# Minibinder mutations against a DUF424 protein

The target was an archaeal DUF424 domain-containing protein.

Target sequence: MIAVRIHAGKEDMLLAACDEDLVGKEFREGRMRLKVSREFYMGELVSEETLVERLKSVSVINLVGERAVAVAVEQGLVDPECVLIIDGIKHAQAVKL

Starting binder: MKKRRRVVQEPRREVDEDGEPYYAIYLVIVDDDGNEDVFPSSAYVIEPEDDPRAYFSKIKIIR

The two are predicted to dock like this:
Amino acid sequence: MIAVRIHAGKEDMLLAACDEDLVGKEFREGRMRLKVSREFYMGELVSEETLVERLKSVSVINLVGERAVAVAVEQGLVDPECVLIIDGIKHAQAVKL
Amino acid sequence: MKKRRRVVQEPRREVDEDGEPYYAIYLVIVDDDGNEDVFPSSAYVIEPEDDPRAYFSKIKIIR
């Protein structure tokens, strides 16, 4: 399952999504930290198929984890060369202008 | 004139509960009039000796 939460800005809607097992964890590598806060990522748990549908309705995406990032890469929304890796954990963002 | 929107990753210096400084990385979408949508990233940099921007990832822009 994938944790997801919608965050509304003034003109943009952001989908925060992460692999379920990462919720609430923090990863560290050198001076970098990746915090998978429950407040930012955990609204509901969805299947990868449902994540594909939710990705269609937002203008900003923020993803953490192998499964969540892979879904977005397969949909052409994330460039695999733009994926940040901290302690082996993938993080990717994309913006539709 | 058509308003243009651009994406900026903005480091903002913050302090944790123990008073230790760090740079939170914010995603800022801004137009020519200075209107902003601001979202936090999940990534942050502690005690950077250099420009914190050296730690930023690339972000895909879909037009």

Every structure and binding effect described here was predicted by computation, not measured.

## Round 1: Tyr44→Arg + Pro48→Asn

In the Tyr44→Arg + Pro48→Asn variant, the predicted interaction with the target was strengthened. Position 44, on the binder's fourth strand, kept its backbone pairing with target Arg33 but traded a hydrogen bond to Glu26 and packing on Arg33 for packing on Lys35. In the following loop, Asn48 rested against target Arg31, which proline had only grazed. Neither mutation was tested alone, and both entered the running best.

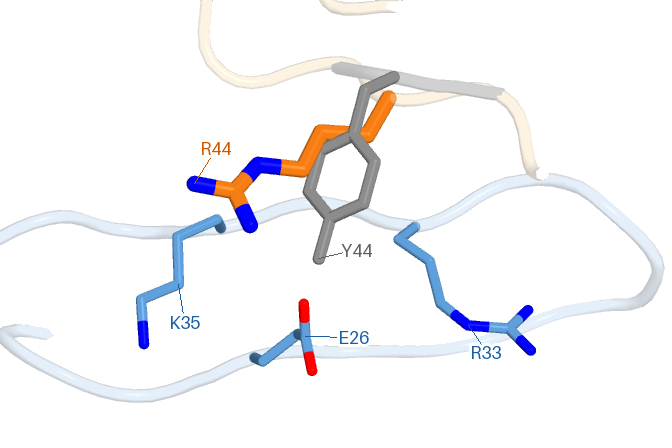
Tyr44→Arg, with the old side chain gray, the new one orange, and target Glu26, Arg33 and Lys35 blue. The close-ups each come from a single predicted structure, whose polar contacts are dashed; the description keeps to bonds found in a majority of the models.

## Round 2: Arg5→Tyr + Leu27→Ile

According to the model, Arg5→Tyr + Leu27→Ile likely diminished binding. Arg5, on the binder's first strand, had formed salt bridges with target Glu11 and Asp12, whereas tyrosine leaned on Leu97. Ile27, on the second strand, met target Gln93. The lost charge pairing may have outweighed the new packing, and the pair was dropped.

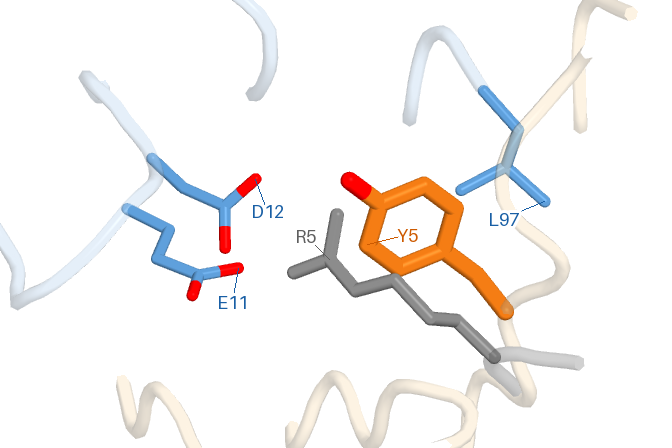
Arg5→Tyr with target Glu11, Asp12 and Leu97.

## Round 3: Ser42→Gly + Ile61→Val

Checked in silico, Ser42→Gly + Ile61→Val looked like an upgrade. Loop residue 42 gave up contacts with target Leu34 and Tyr41 but kept its backbone bond to Lys35. The backbone of binder Ser41 gained hydrogen bonds to target Asn62 and His91, perhaps because glycine let the loop settle differently. Val61 touched target Leu97 as isoleucine had. Both mutations were carried forward.

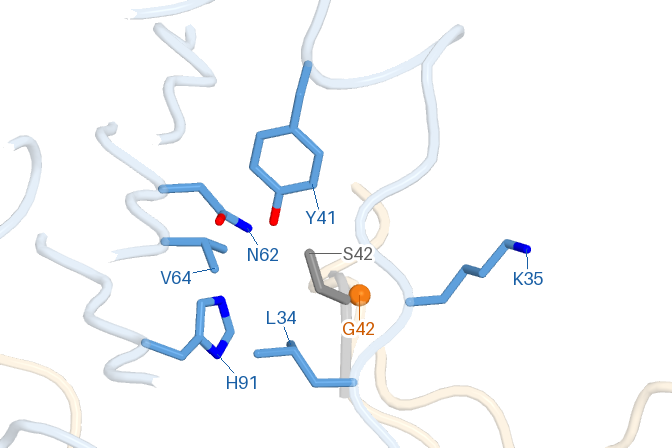
Ser42→Gly with target Leu34, Lys35, Tyr41, Asn62 and His91.

## Round 4: Leu27→Tyr + Asp37→Phe

With Leu27→Tyr + Asp37→Phe, predicted binding got much worse. Asp37, on the binder's third strand, had hydrogen-bonded to the backbone of target Lys10, Glu11 and Asp12. A phenyl ring cannot replace those bonds, and it scarcely reached the target. Tyr27 exchanged contact with target Val95 for packing and a hydrogen bond at Gln93. Losing the aspartate seemed the likelier cause, and neither mutation was kept.

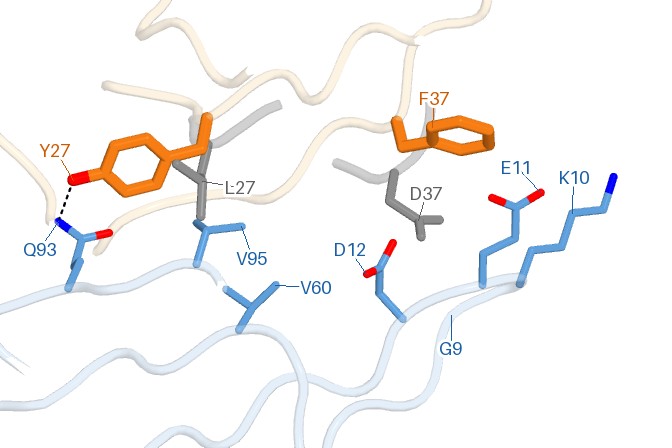
Leu27→Tyr + Asp37→Phe with target Gly9 through Asp12, Gln93 and Val95.

## Round 5: Asp31→Gln + Asn48→Tyr

Asp31→Gln + Asn48→Tyr lowered this binder's computed affinity. Gln31 removed a negative charge near target Glu11 and hydrogen-bonded to Asp12, which would ordinarily help. However, Tyr48 lost steady contact with target Arg31, binder Leu27 and Ile29 left target Val95, and binder Arg5 lost its bridge to Glu11. These losses may have outweighed the charge relief. The running best stood.

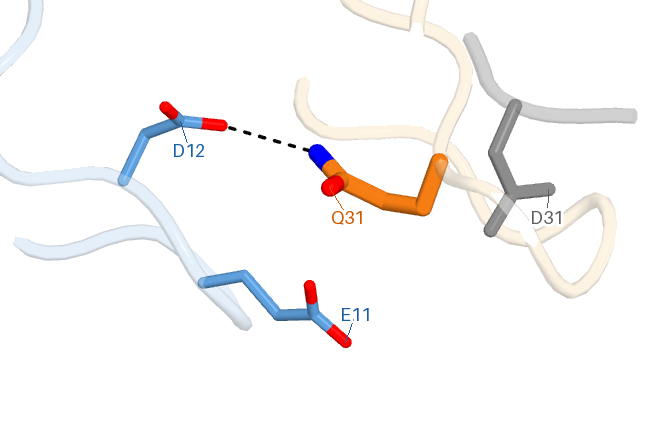
Asp31→Gln with target Glu11 and Asp12.

## Round 6: Ile46→Pro + Glu49→Thr

Ile46→Pro + Glu49→Thr likely made a better binder than the running best, by prediction. Proline, which has no backbone NH, lost the backbone pairing with target Arg31 and the contact with Arg33, but still lay against Arg31. Thr49 hydrogen-bonded to that arginine, where glutamate had made no lasting contact. Binder Asn48 bonded to it too, and Val45 regained target Met32. The loop had plausibly found a better fit, and both mutations were kept.

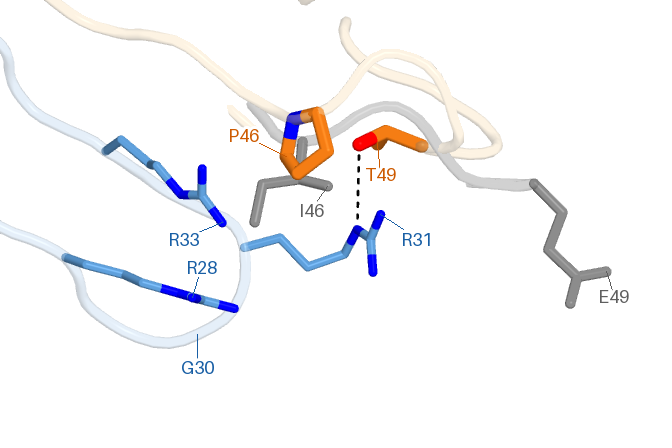
Ile46→Pro + Glu49→Thr with target Arg28, Gly30, Arg31 and Arg33.

## Round 7: Ser41→Thr + Glu47→Asp

In the Ser41→Thr + Glu47→Asp variant, the modelled interaction was preserved. Thr41 retained the backbone bonds to target Asn62 and His91 and added packing on Gln93, while neither acid at binder position 47 engaged the target steadily. These conservative loop changes were not adopted.

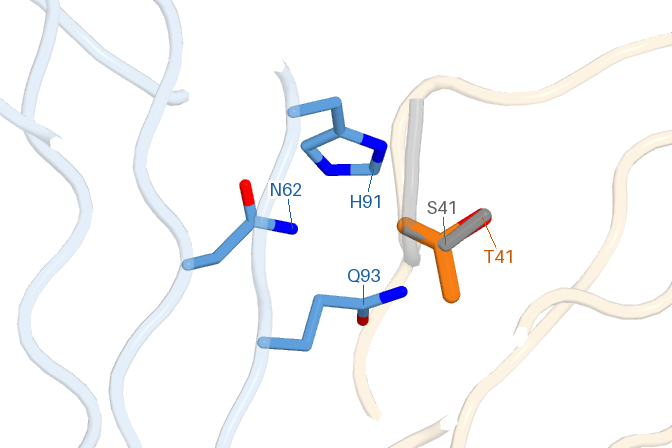
Ser41→Thr with target Asn62, His91 and Gln93.

## Round 8: Lys58→Val + Ile59→Thr

From what the model said, Lys58→Val + Ile59→Thr likely diminished binding sharply. Position 58 moved from target Cys82 to Gln93 and Ala94, and Thr59 paired its backbone with target Gln93 and Val95. Binder Lys60 meanwhile lost target Gly76 and Val78. This suggested that the loop leading into the fifth strand had slipped into a poorer alignment, despite its new bonds. The variant was discarded.

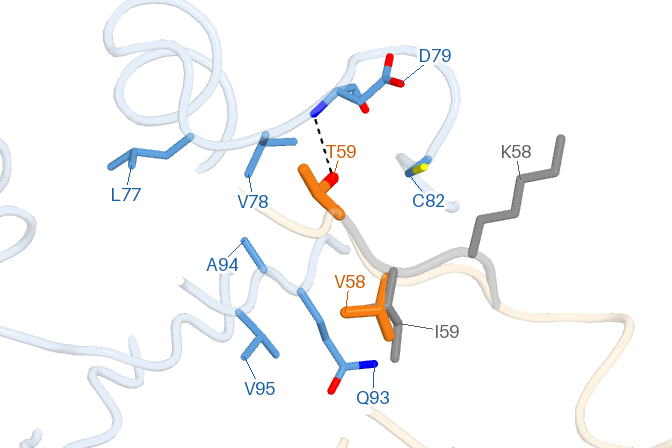
Lys58→Val + Ile59→Thr with target Val78, Asp79, Cys82 and Gln93 through Val95.

## Round 9: Val45→Leu + Lys58→Glu

In silico, Val45→Leu + Lys58→Glu looked like a downgrade. Leu45, on the fourth strand, kept target Met32 and reached Arg31, while Glu58 still touched target Cys82, so the contacts did not explain the decline. One possibility was that a negative charge was unwelcome near target Asp79 and Glu81. Neither mutation was retained.

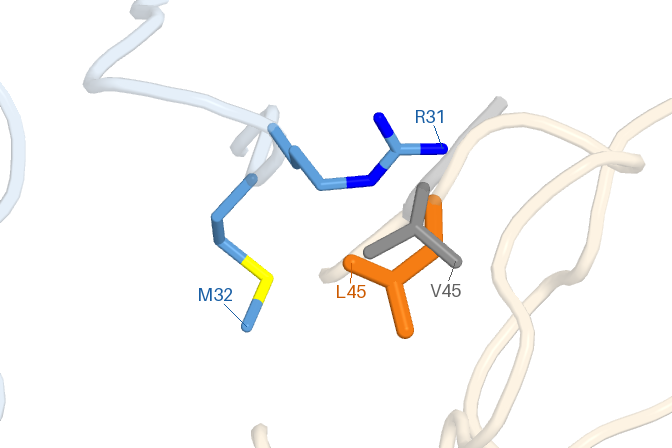
Val45→Leu with target Arg31 and Met32.

## Round 10: Ile59→Leu + Arg63→Leu

When it came to Ile59→Leu + Arg63→Leu, computed binding got worse. Leu59 sat against target Gln93 just as isoleucine had, and the binder's terminal Leu63 drew closer to target Leu97. Nothing in these contacts accounted for the loss. The running best was unchanged.

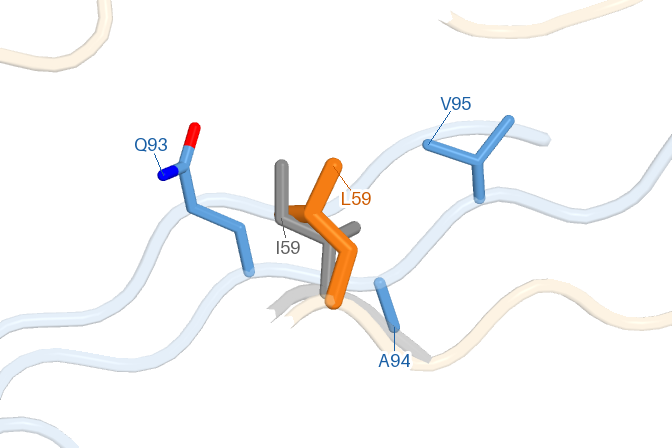
Ile59→Leu with target Gln93, Ala94 and Val95.

## Round 11: Ile29→Val + Lys60→Ala

Ile29→Val + Lys60→Ala left predicted affinity about the same. The shorter Val29 kept target Asp12 but lost Val95. On the fifth strand, Ala60 gave up lysine's contacts with target Gly76 through Asp79, settled against Cys82 and Ala94, and added backbone pairing with Gln93. Gains and losses apparently balanced, and the pair was not carried forward.

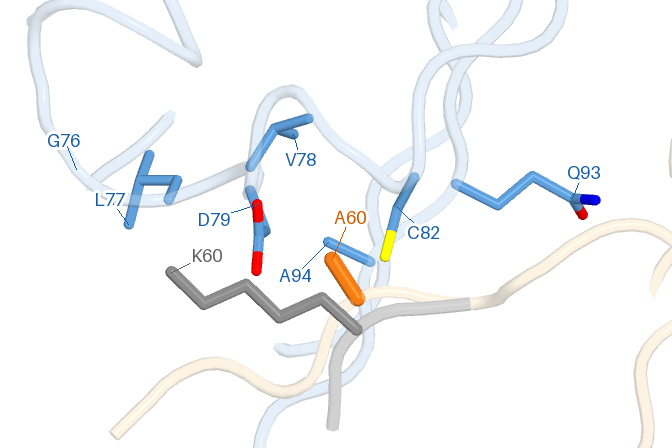
Lys60→Ala with target Gly76 through Asp79, Cys82, Gln93 and Ala94.

## Round 12: Glu36→Asp + Ala43→Lys

Glu36→Asp + Ala43→Lys gave a binder expected to be on par with the running best. Asp36 gained a salt bridge and a backbone hydrogen bond with target Lys10. Lys43 stretched across target Met32, Leu84 and His91, where alanine had made only glancing contact with the target. The cost of taking charged groups out of water may have offset these additions. Both were set aside.

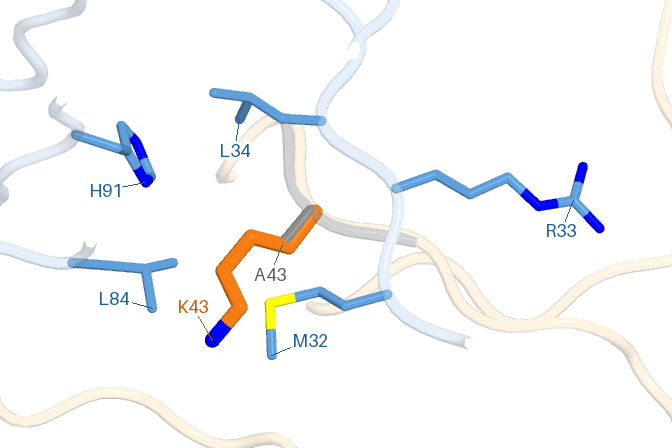
Ala43→Lys with target Met32, Leu84 and His91.

## Round 13: Val45→Ile + Lys58→Glu

In the Val45→Ile + Lys58→Glu variant, the predicted interaction was weakened. The two positions kept their target partners, Met32 and Cys82, leaving no clear explanation in the contacts. Sharing Glu58 with round 9 made the charge reversal a suspect, although both rounds also enlarged binder residue 45. The pair was dropped.

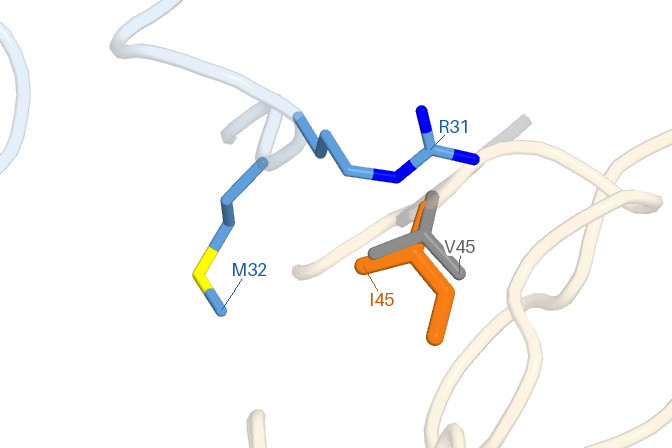
Val45→Ile with target Arg31 and Met32.

## Round 14: Leu27→Val + Tyr55→Asp

The model indicated that Leu27→Val + Tyr55→Asp likely diminished binding greatly. Val27 only brushed target Val95. In the binder's loop, Tyr55 had covered target Arg31 and Met32, but aspartate kept only Met32 and formed no salt bridge with the arginine. Binder Thr49 also lost its bond to Arg31. Both smaller side chains probably packed less well, and neither was kept.

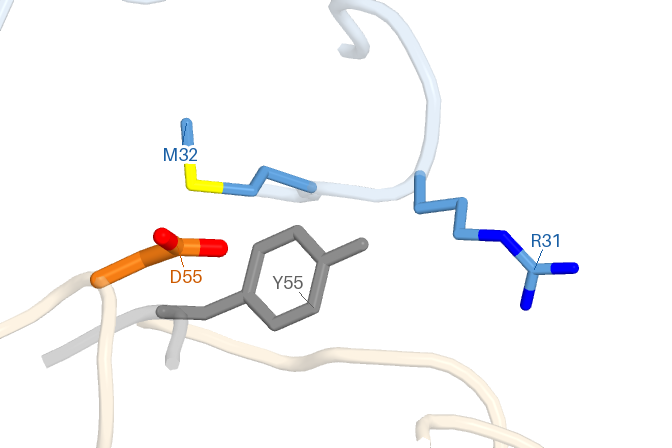
Tyr55→Asp with target Arg31 and Met32.

## Round 15: Arg5→Lys + Tyr55→Pro

Checked computationally, Arg5→Lys + Tyr55→Pro looked like a large downgrade. Lys5 preserved the salt bridges to target Glu11 and Asp12 and also touched Leu97. Pro55 lost target Arg31, and binder Leu27 and Ile29 came away from target Val95. Together with round 14, this pointed to the missing tyrosine, without isolating it. The running best stood.

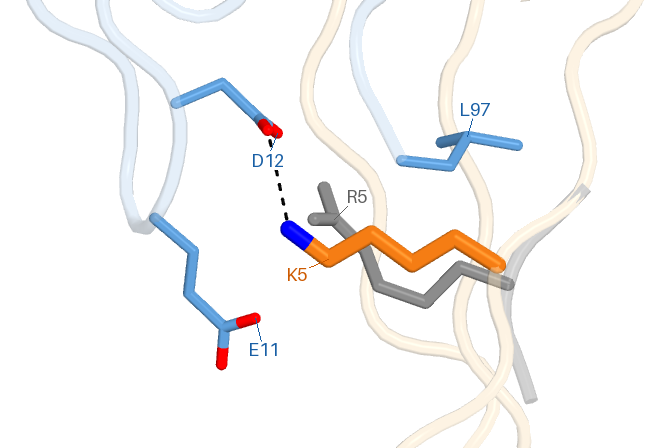
Arg5→Lys with target Glu11, Asp12 and Leu97.

## Round 16: Phe39→Val + Pro40→Lys

With Phe39→Val + Pro40→Lys, modelled binding got far worse. On the binder's third strand, Phe39 had spanned target Gly9, Asp12 and Leu14, whereas valine met Leu14 and Val60. Lys40 stayed on target Phe40 and gained a backbone bond to Asn62, which binder Ser41 lost. Removing the broad ring, the proline's rigidity or both could have been responsible. The variant was discarded.

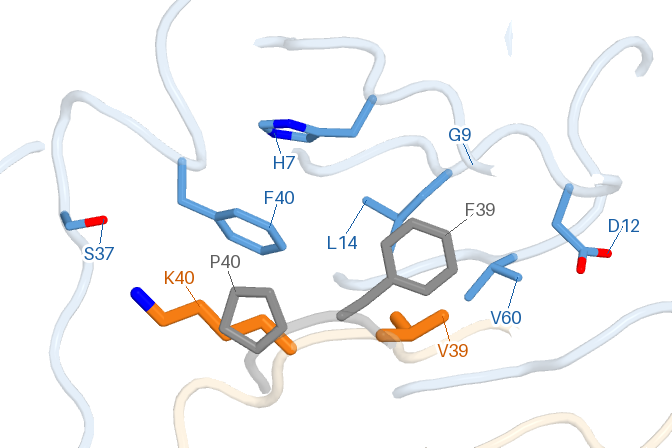
Phe39→Val + Pro40→Lys with target Gly9, Asp12, Leu14, Phe40 and Val60.

## The final design and what the target wanted

The overall best came from round 6 and carried Ser42→Gly + Tyr44→Arg + Ile46→Pro + Pro48→Asn + Glu49→Thr + Ile61→Val. It was predicted to bind far better than the start, with a confidently modelled interface.

Final binder: MKKRRRVVQEPRREVDEDGEPYYAIYLVIVDDDGNEDVFPSGARVPENTDDPRAYFSKIKVIR

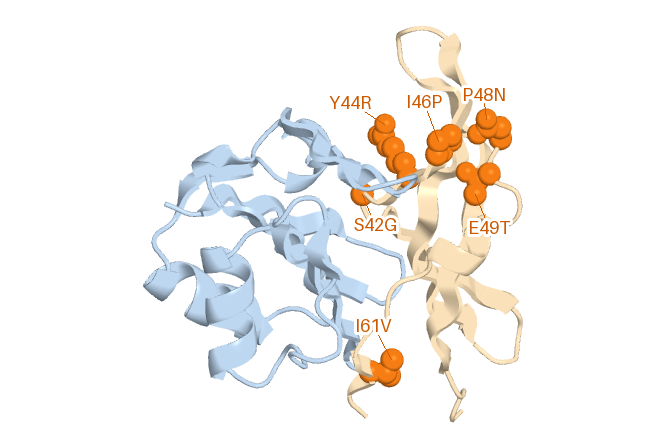
The final complex, with the target pale blue, the binder pale orange and side chains differing from the start as orange spheres.

The predictions favored backbone pairing along two stretches: binder Gly42 and Arg44 with target Lys35 and Arg33, and binder Lys60 and Ile62 with target Val95 and Leu97. Around target Arg31 and Met32, they favored compact Val45 and Pro46, small hydrogen-bonding residues at 48 and 49, and aromatic Tyr55. Target Gly9 through Leu14 was best served by a positive charge at binder position 5, a backbone-binding aspartate at 37 and an aromatic ring at 39, followed by Pro40. Binder Val7, Leu27 and Ile29 supplied aliphatic cover for target Val95.

Because mutations came in pairs, each single-position preference remained an inference. The predictions argued against removing the binder's rings at 39 and 55, replacing Leu27 or Asp37, neutralizing position 5, or disturbing Lys58 and Ile59. Extra contacts alone did not reliably improve predicted binding.